Designing a minibinder for TusC

The target is the sulfurtransferase complex subunit TusC from Alteromonadaceae.

Target sequence: MKASTIAILNKSAPYGRVNGQESLDMALAMSNFGQDVNLFFIEDSVLQLVKRQTPDTIQHKAYHKTFAALGFYDIDNIYVCQQSLLERNLEVTDLLIPVTLIESDQLTALISESAQVMVF

Starting minibinder: SSRERERFRSFSEESAINMNGQMLEELLPKVEAALRSIDDDGDDGEERKAFLRYLEYKIERALRMLKREMKRLQ

Every structure and outcome here is a computed prediction, and none rests on a binding measurement.

1. What does p.Ile59Ala/p.Arg61Glu do in the binder's second helix? The predicted effect is negative. The pair trims a hydrophobic side chain and reverses a charge, but neither this candidate nor the starting design docks convincingly, so contacts cannot explain the difference. The starting design remains the baseline.

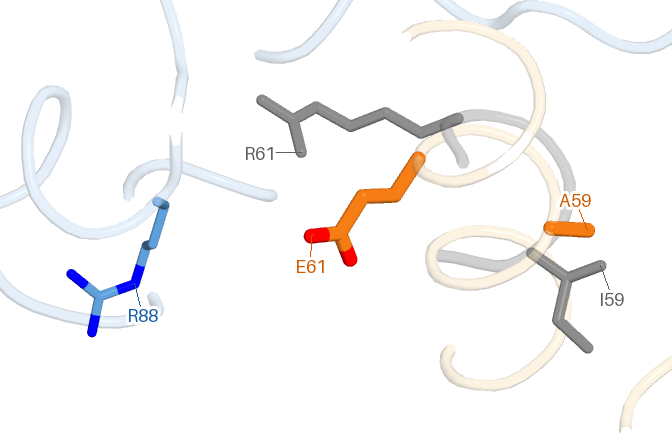
The p.Ile59Ala/p.Arg61Glu sites near target Arg88, with the old binder overlaid on the new pose; in close-ups, old side chains are gray, new ones orange and target residues blue. In every panel, a dashed line is a polar contact in that particular model; the text follows the consensus of the predictions, so the two can differ.

2. How does p.Lys58Arg/p.Ala62Met fare in the same helix? It brings a predicted gain and becomes the baseline. The binder now has a defined placement, with Arg58 forming a salt bridge to target Asp25 and Met62 resting against target Glu22 and Met26. A charge pair beside a flexible nonpolar side chain plausibly anchors the helix, though the two mutations share the credit.

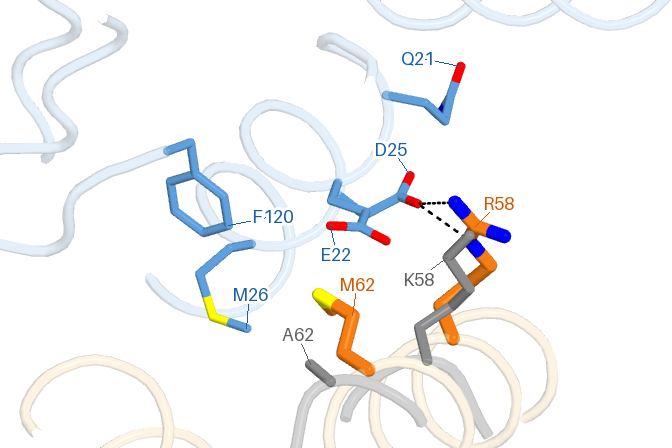
The p.Lys58Arg/p.Ala62Met mutations with target Gln21, Glu22, Asp25, Met26 and Phe120.

3. What follows from p.Ala16Met/p.Met62Lys, one mutation in each helix? A large predicted loss follows, and the binder's placement becomes uncertain. In the baseline, Ala16 sits against target Val119 and Met62 against target Glu22 and Met26. Methionine may crowd the first site, or lysine may suit the second poorly despite the nearby acid.

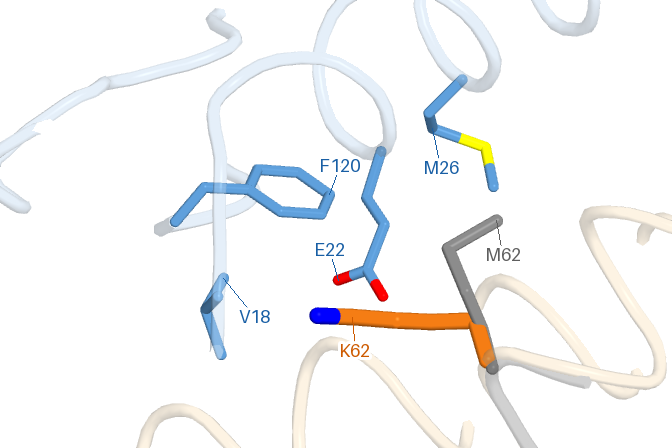
The p.Met62Lys mutation overlaid on the earlier pose, with target Val18, Glu22, Met26 and Phe120.

4. And p.Phe11Val/p.Lys30Gln, both in the first helix? The predicted effect is strongly negative, with no reliable docking. Binder Phe11 lies against target Leu9, Ile111 and Val119 and makes a backbone hydrogen bond with target Lys11, while binder Lys30 leans on target Phe33. Both replacements are shorter and may cover less nonpolar surface, but their effects cannot be separated.

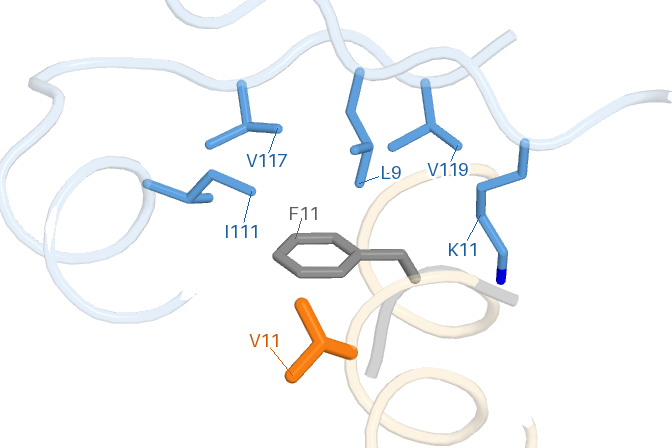
The p.Phe11Val mutation overlaid on the earlier pose, with target Leu9, Lys11, Ile111, Val117 and Val119.

5. How much does the one extra methylene of p.Asn20Gln matter? It causes a large predicted loss. Binder Asn20 touches target Met118 and hydrogen-bonds to the backbone of target Val119, whereas the glutamine candidate finds no dependable position. Hydrogen bonds are sensitive to geometry, so the same amide held farther out may miss its partner.

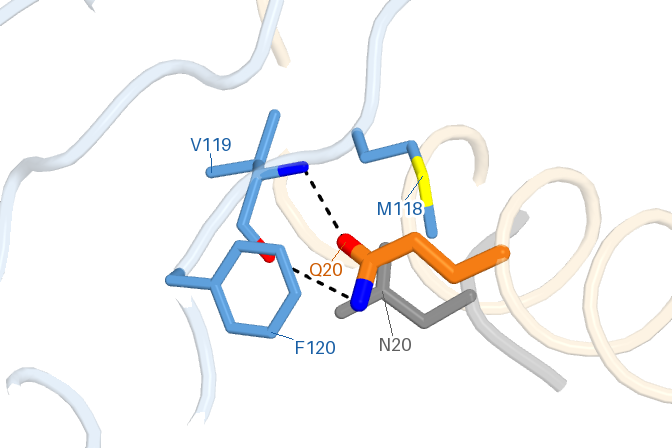
The p.Asn20Gln mutation with target Met118, Val119 and Phe120.

6. What happens with p.Phe8Thr, near the start of the first helix? The result is a predicted loss. Binder Phe8 lies against target Ile42 and Glu43, while threonine makes no lasting contact. Binder Glu4 also leaves target Glu43 and Arg88, suggesting that the ring helps hold this end of the helix down.

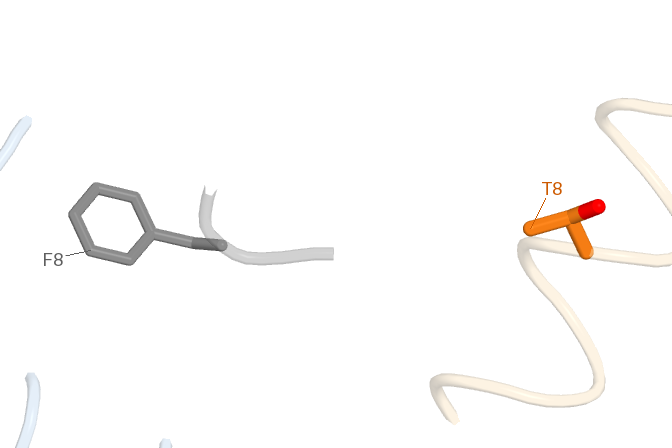
The p.Phe8Thr site, with the old binder overlaid on the new pose and no target residue close enough to draw.

7. Where does p.Glu4Val/p.Phe11Trp/p.Asn20Phe lead? It leads to a large predicted loss, with no trustworthy placement. Valine cannot reproduce binder Glu4's salt bridge to target Arg88 or its hydrogen bond to target Ser84. Phenylalanine lacks the amide that Asn20 offers target Val119, and tryptophan may overfill the site by target Leu9 and Ile111. Any of these could be responsible.

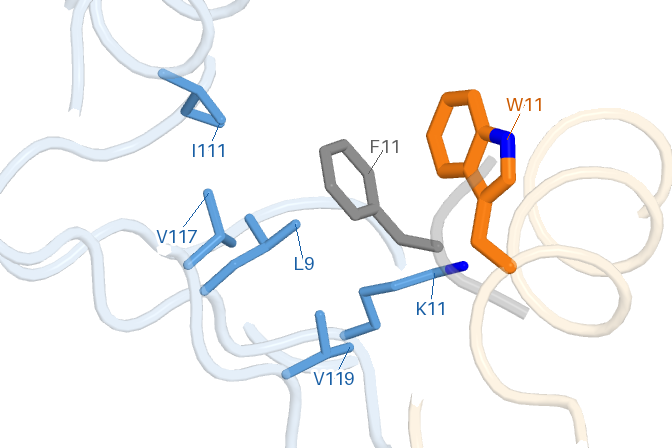
The p.Phe11Trp mutation overlaid on the earlier pose, with target Leu9, Lys11, Ile111, Val117 and Val119.

8. What about p.Arg48Gln in the second helix? The predicted effect is positive, and this candidate becomes the baseline. Neither side chain keeps contact with the target, so the cause is probably indirect. Elsewhere, binder Ile59 reaches target Met26, Phe11 leaves target Val119, and binder Arg72 no longer sits near the like-charged target Arg17. These shifts do not clearly explain the gain.

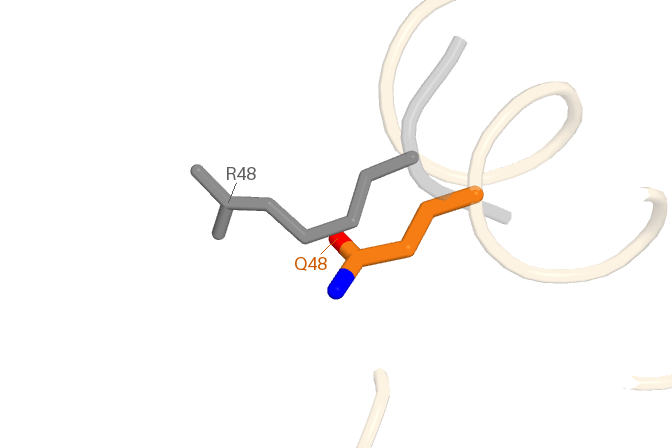
The p.Arg48Gln mutation, with no target residue close enough to draw.

9. How does histidine compare with arginine in p.Arg58His? Its predicted effect is strongly negative. Shorter and mostly neutral, His58 touches target Glu22 but gives up the salt bridge to target Asp25. Binder Met62 moves from target Glu22 and Met26 to Phe120, Ile59 leaves target Met26, and a new hydrogen bond from binder Glu26 to target Gln116 does not compensate. The salt bridge appears to keep the second helix in register.

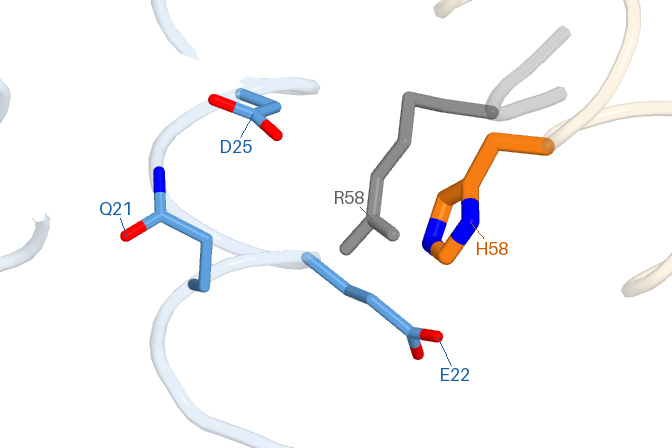
The p.Arg58His mutation with target Gln21, Glu22 and Asp25.

10. What does p.Asn20Lys do in the first helix? It yields a predicted gain and is carried forward. Lys20 keeps the hydrogen bond to the backbone of target Val119 and now lies along target Phe120 instead of Met118. Binder Leu27 gains target Ala29, while Met23 and Leu24 lose contacts on the target's strands. Since glutamine is also longer than asparagine yet fares badly, lysine's flexibility and charged tip probably matter more than length alone.

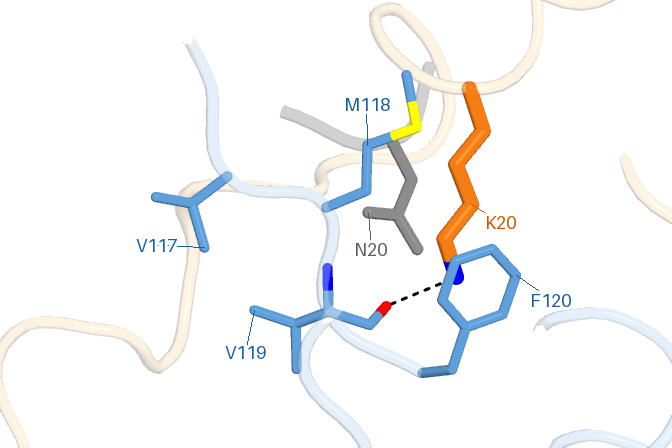
The p.Asn20Lys mutation with target Val117, Met118, Val119 and Phe120.

11. What comes of p.Phe8Val on this baseline? A large predicted loss comes of it. Binder Phe8 now touches target Ile42, Glu43, Cys81 and Ser104, none of which valine holds, and Glu4 again loses its salt bridge to target Arg88. New contacts farther along, including binder Leu27 with target Phe33, do not make up the difference.

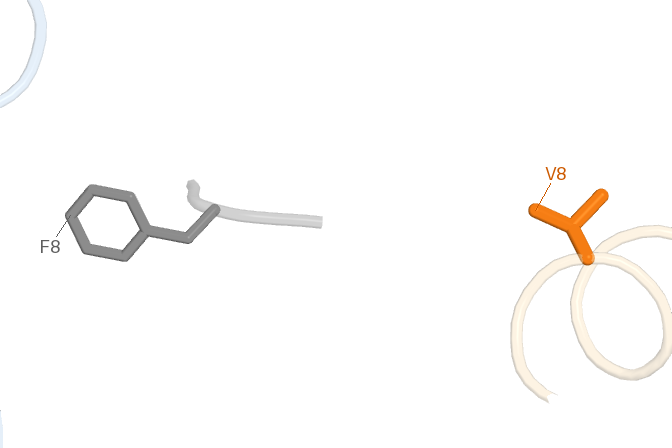
The p.Phe8Val site, with the old binder overlaid on the new pose and no target residue close enough to draw.

12. And a leucine there, p.Phe8Leu? This is a large predicted loss too. Leucine makes no sustained contact, the binder shifts, and Glu4 parts from target Arg88. With threonine, valine and leucine all falling short, this pocket seems to need the size or flat shape of the ring, beyond simple hydrophobicity.

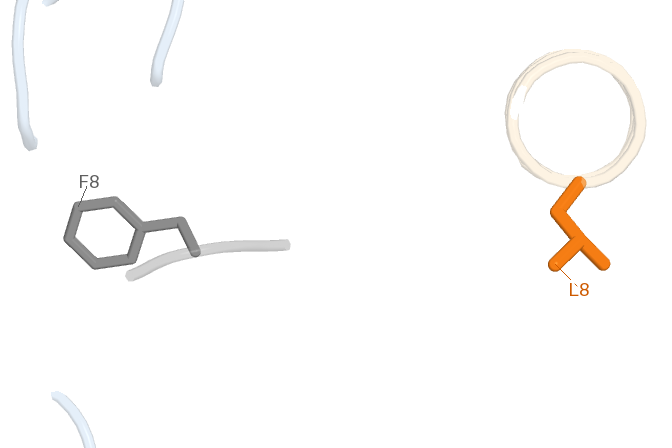
The p.Phe8Leu site, with the old binder overlaid on the new pose and no target residue close enough to draw.

13. How does p.Glu4His/p.Ser12Pro/p.Lys20Glu turn out? The predicted effect is strongly negative, and docking becomes uncertain. Histidine removes the charge that pairs with target Arg88. Proline replaces a serine that only grazes target Lys11, but it may kink the helix. Glutamate cannot donate Lys20's hydrogen bond to target Val119. The blame cannot be assigned to any one of them.

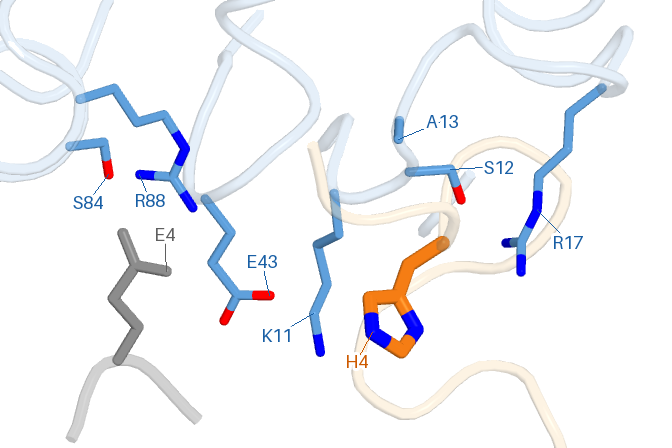
The p.Glu4His mutation overlaid on the earlier pose, with nearby target residues including Glu43, Ser84 and Arg88.

14. What does p.Glu4Ala do by itself? It produces a large predicted loss. Binder Glu4 sits awkwardly near the like-charged target Glu87, but it also touches target Glu43 and pairs with Arg88. Alanine holds nothing, and the binder shifts: its Arg7 loses a salt bridge to target Glu87 and its Phe8 leaves target Ile42. In this pose, Glu4 and Phe8 seem to support each other.

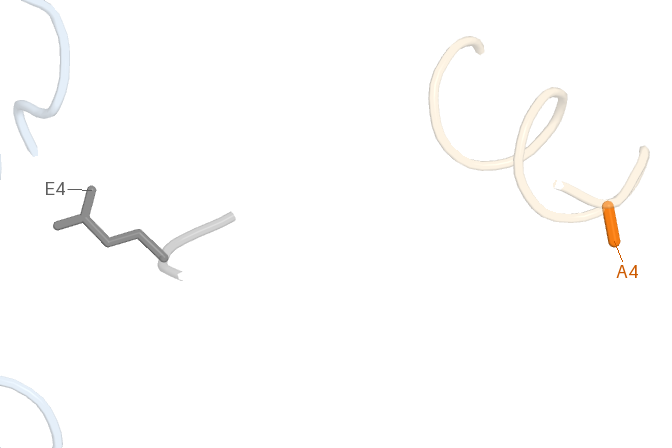
The p.Glu4Ala site, with the old binder overlaid on the new pose and no target residue close enough to draw.

15. What is the effect of p.Arg3Pro/p.Ala16Asn? It is a predicted gain, giving a new baseline. Binder Arg3 only brushes target Glu87, and proline, often tolerated at the start of a helix, stays clear of the target. Ala16 has no stable contact by now, whereas Asn16 touches target Val119 and hydrogen-bonds to its backbone. Binder Lys20 also reaches target Met26. Glu4 loses target Arg88 here too, so that salt bridge is dispensable in this setting, perhaps because the central grip improves. Neither mutation is tested alone.

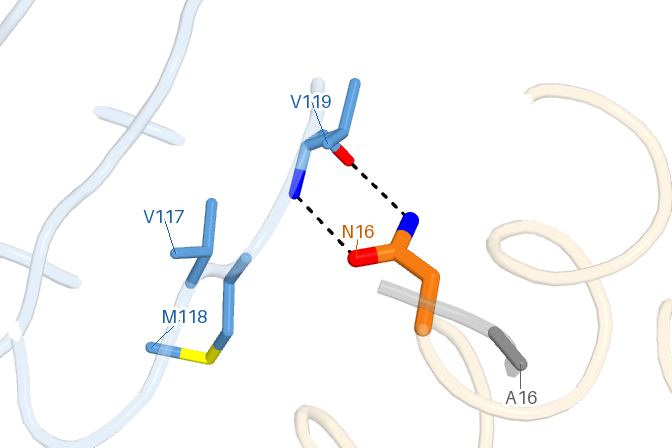
The p.Ala16Asn mutation with target Val117, Met118 and Val119.

16. How does p.Phe11Ala/p.Leu55Met/p.Met65Arg compare? Its predicted effect is positive, and all three mutations are kept. Binder Phe11 no longer holds the target, and neither does alanine. Leu55 touches only target Ala29, while Met55 spreads across target Leu28, Ala29 and Asn32. Arg65, replacing a methionine with no regular partner, lies against target Val18 and forms a salt bridge to Glu22. Together, these additions plausibly outweigh the hydrogen bonds that binder Tyr54 loses with target Gln21 and Asp25.

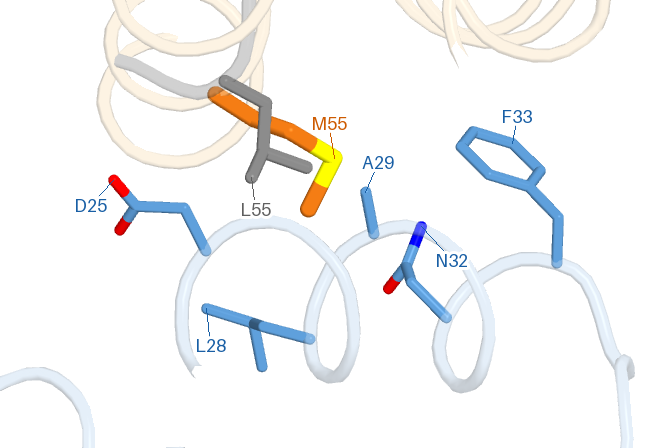
The p.Leu55Met mutation with target Asp25, Leu28, Ala29, Asn32 and Phe33.

Candidate 16 is the best design overall, with a large predicted gain over the start and a confidently modelled interface.

Final minibinder: SSPERERFRSASEESNINMKGQMLEELLPKVEAALRSIDDDGDDGEEQKAFLRYMEYRIERMLRRLKREMKRLQ

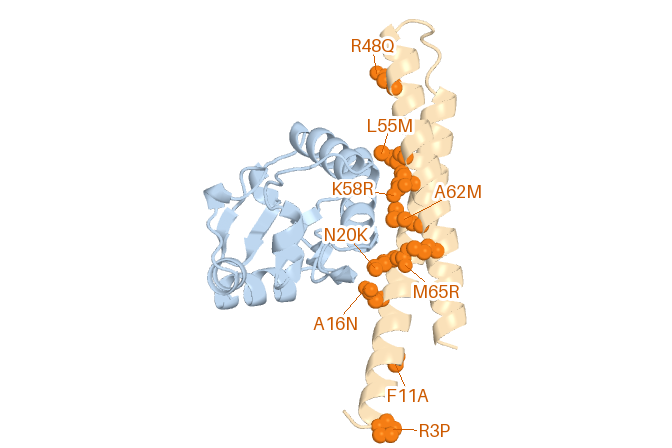
The final complex, with the target pale blue, the binder pale orange and side chains that differ from the start as orange spheres.

What, then, does TusC want from a binder? On the acidic side of its helix, the predictions favor long, positive side chains: binder Arg58 against target Asp25 and Arg65 against target Glu22, with Met62 packed between them. At the edge of the target's last strand, they favor hydrogen-bond donors for the backbone of Val119, supplied by binder Asn16 and Lys20.

The rest of the modelled interface is largely nonpolar. Binder Met23, Leu24 and Leu27 cover the patch formed by target Met26, Ala29, Met30 and Met118, with Met19 beside target Gln116. Binder Leu27, Lys30, Val31 and Ala34 surround target Phe33, while Phe51 and Met55 meet target Leu28. Most of these positions are never varied alone, so their support is mainly structural.

The predictions disfavor histidine at 58 and glutamine at 20. With less certainty, because other mutations accompany them, they also disfavor lysine at 62, methionine at 16, proline at 12, and phenylalanine or glutamate at 20. Shrinking Glu4 or Phe8 is costly while that end of the binder grips the target, although neither belongs to the final interface, so each position is best judged in its current pose.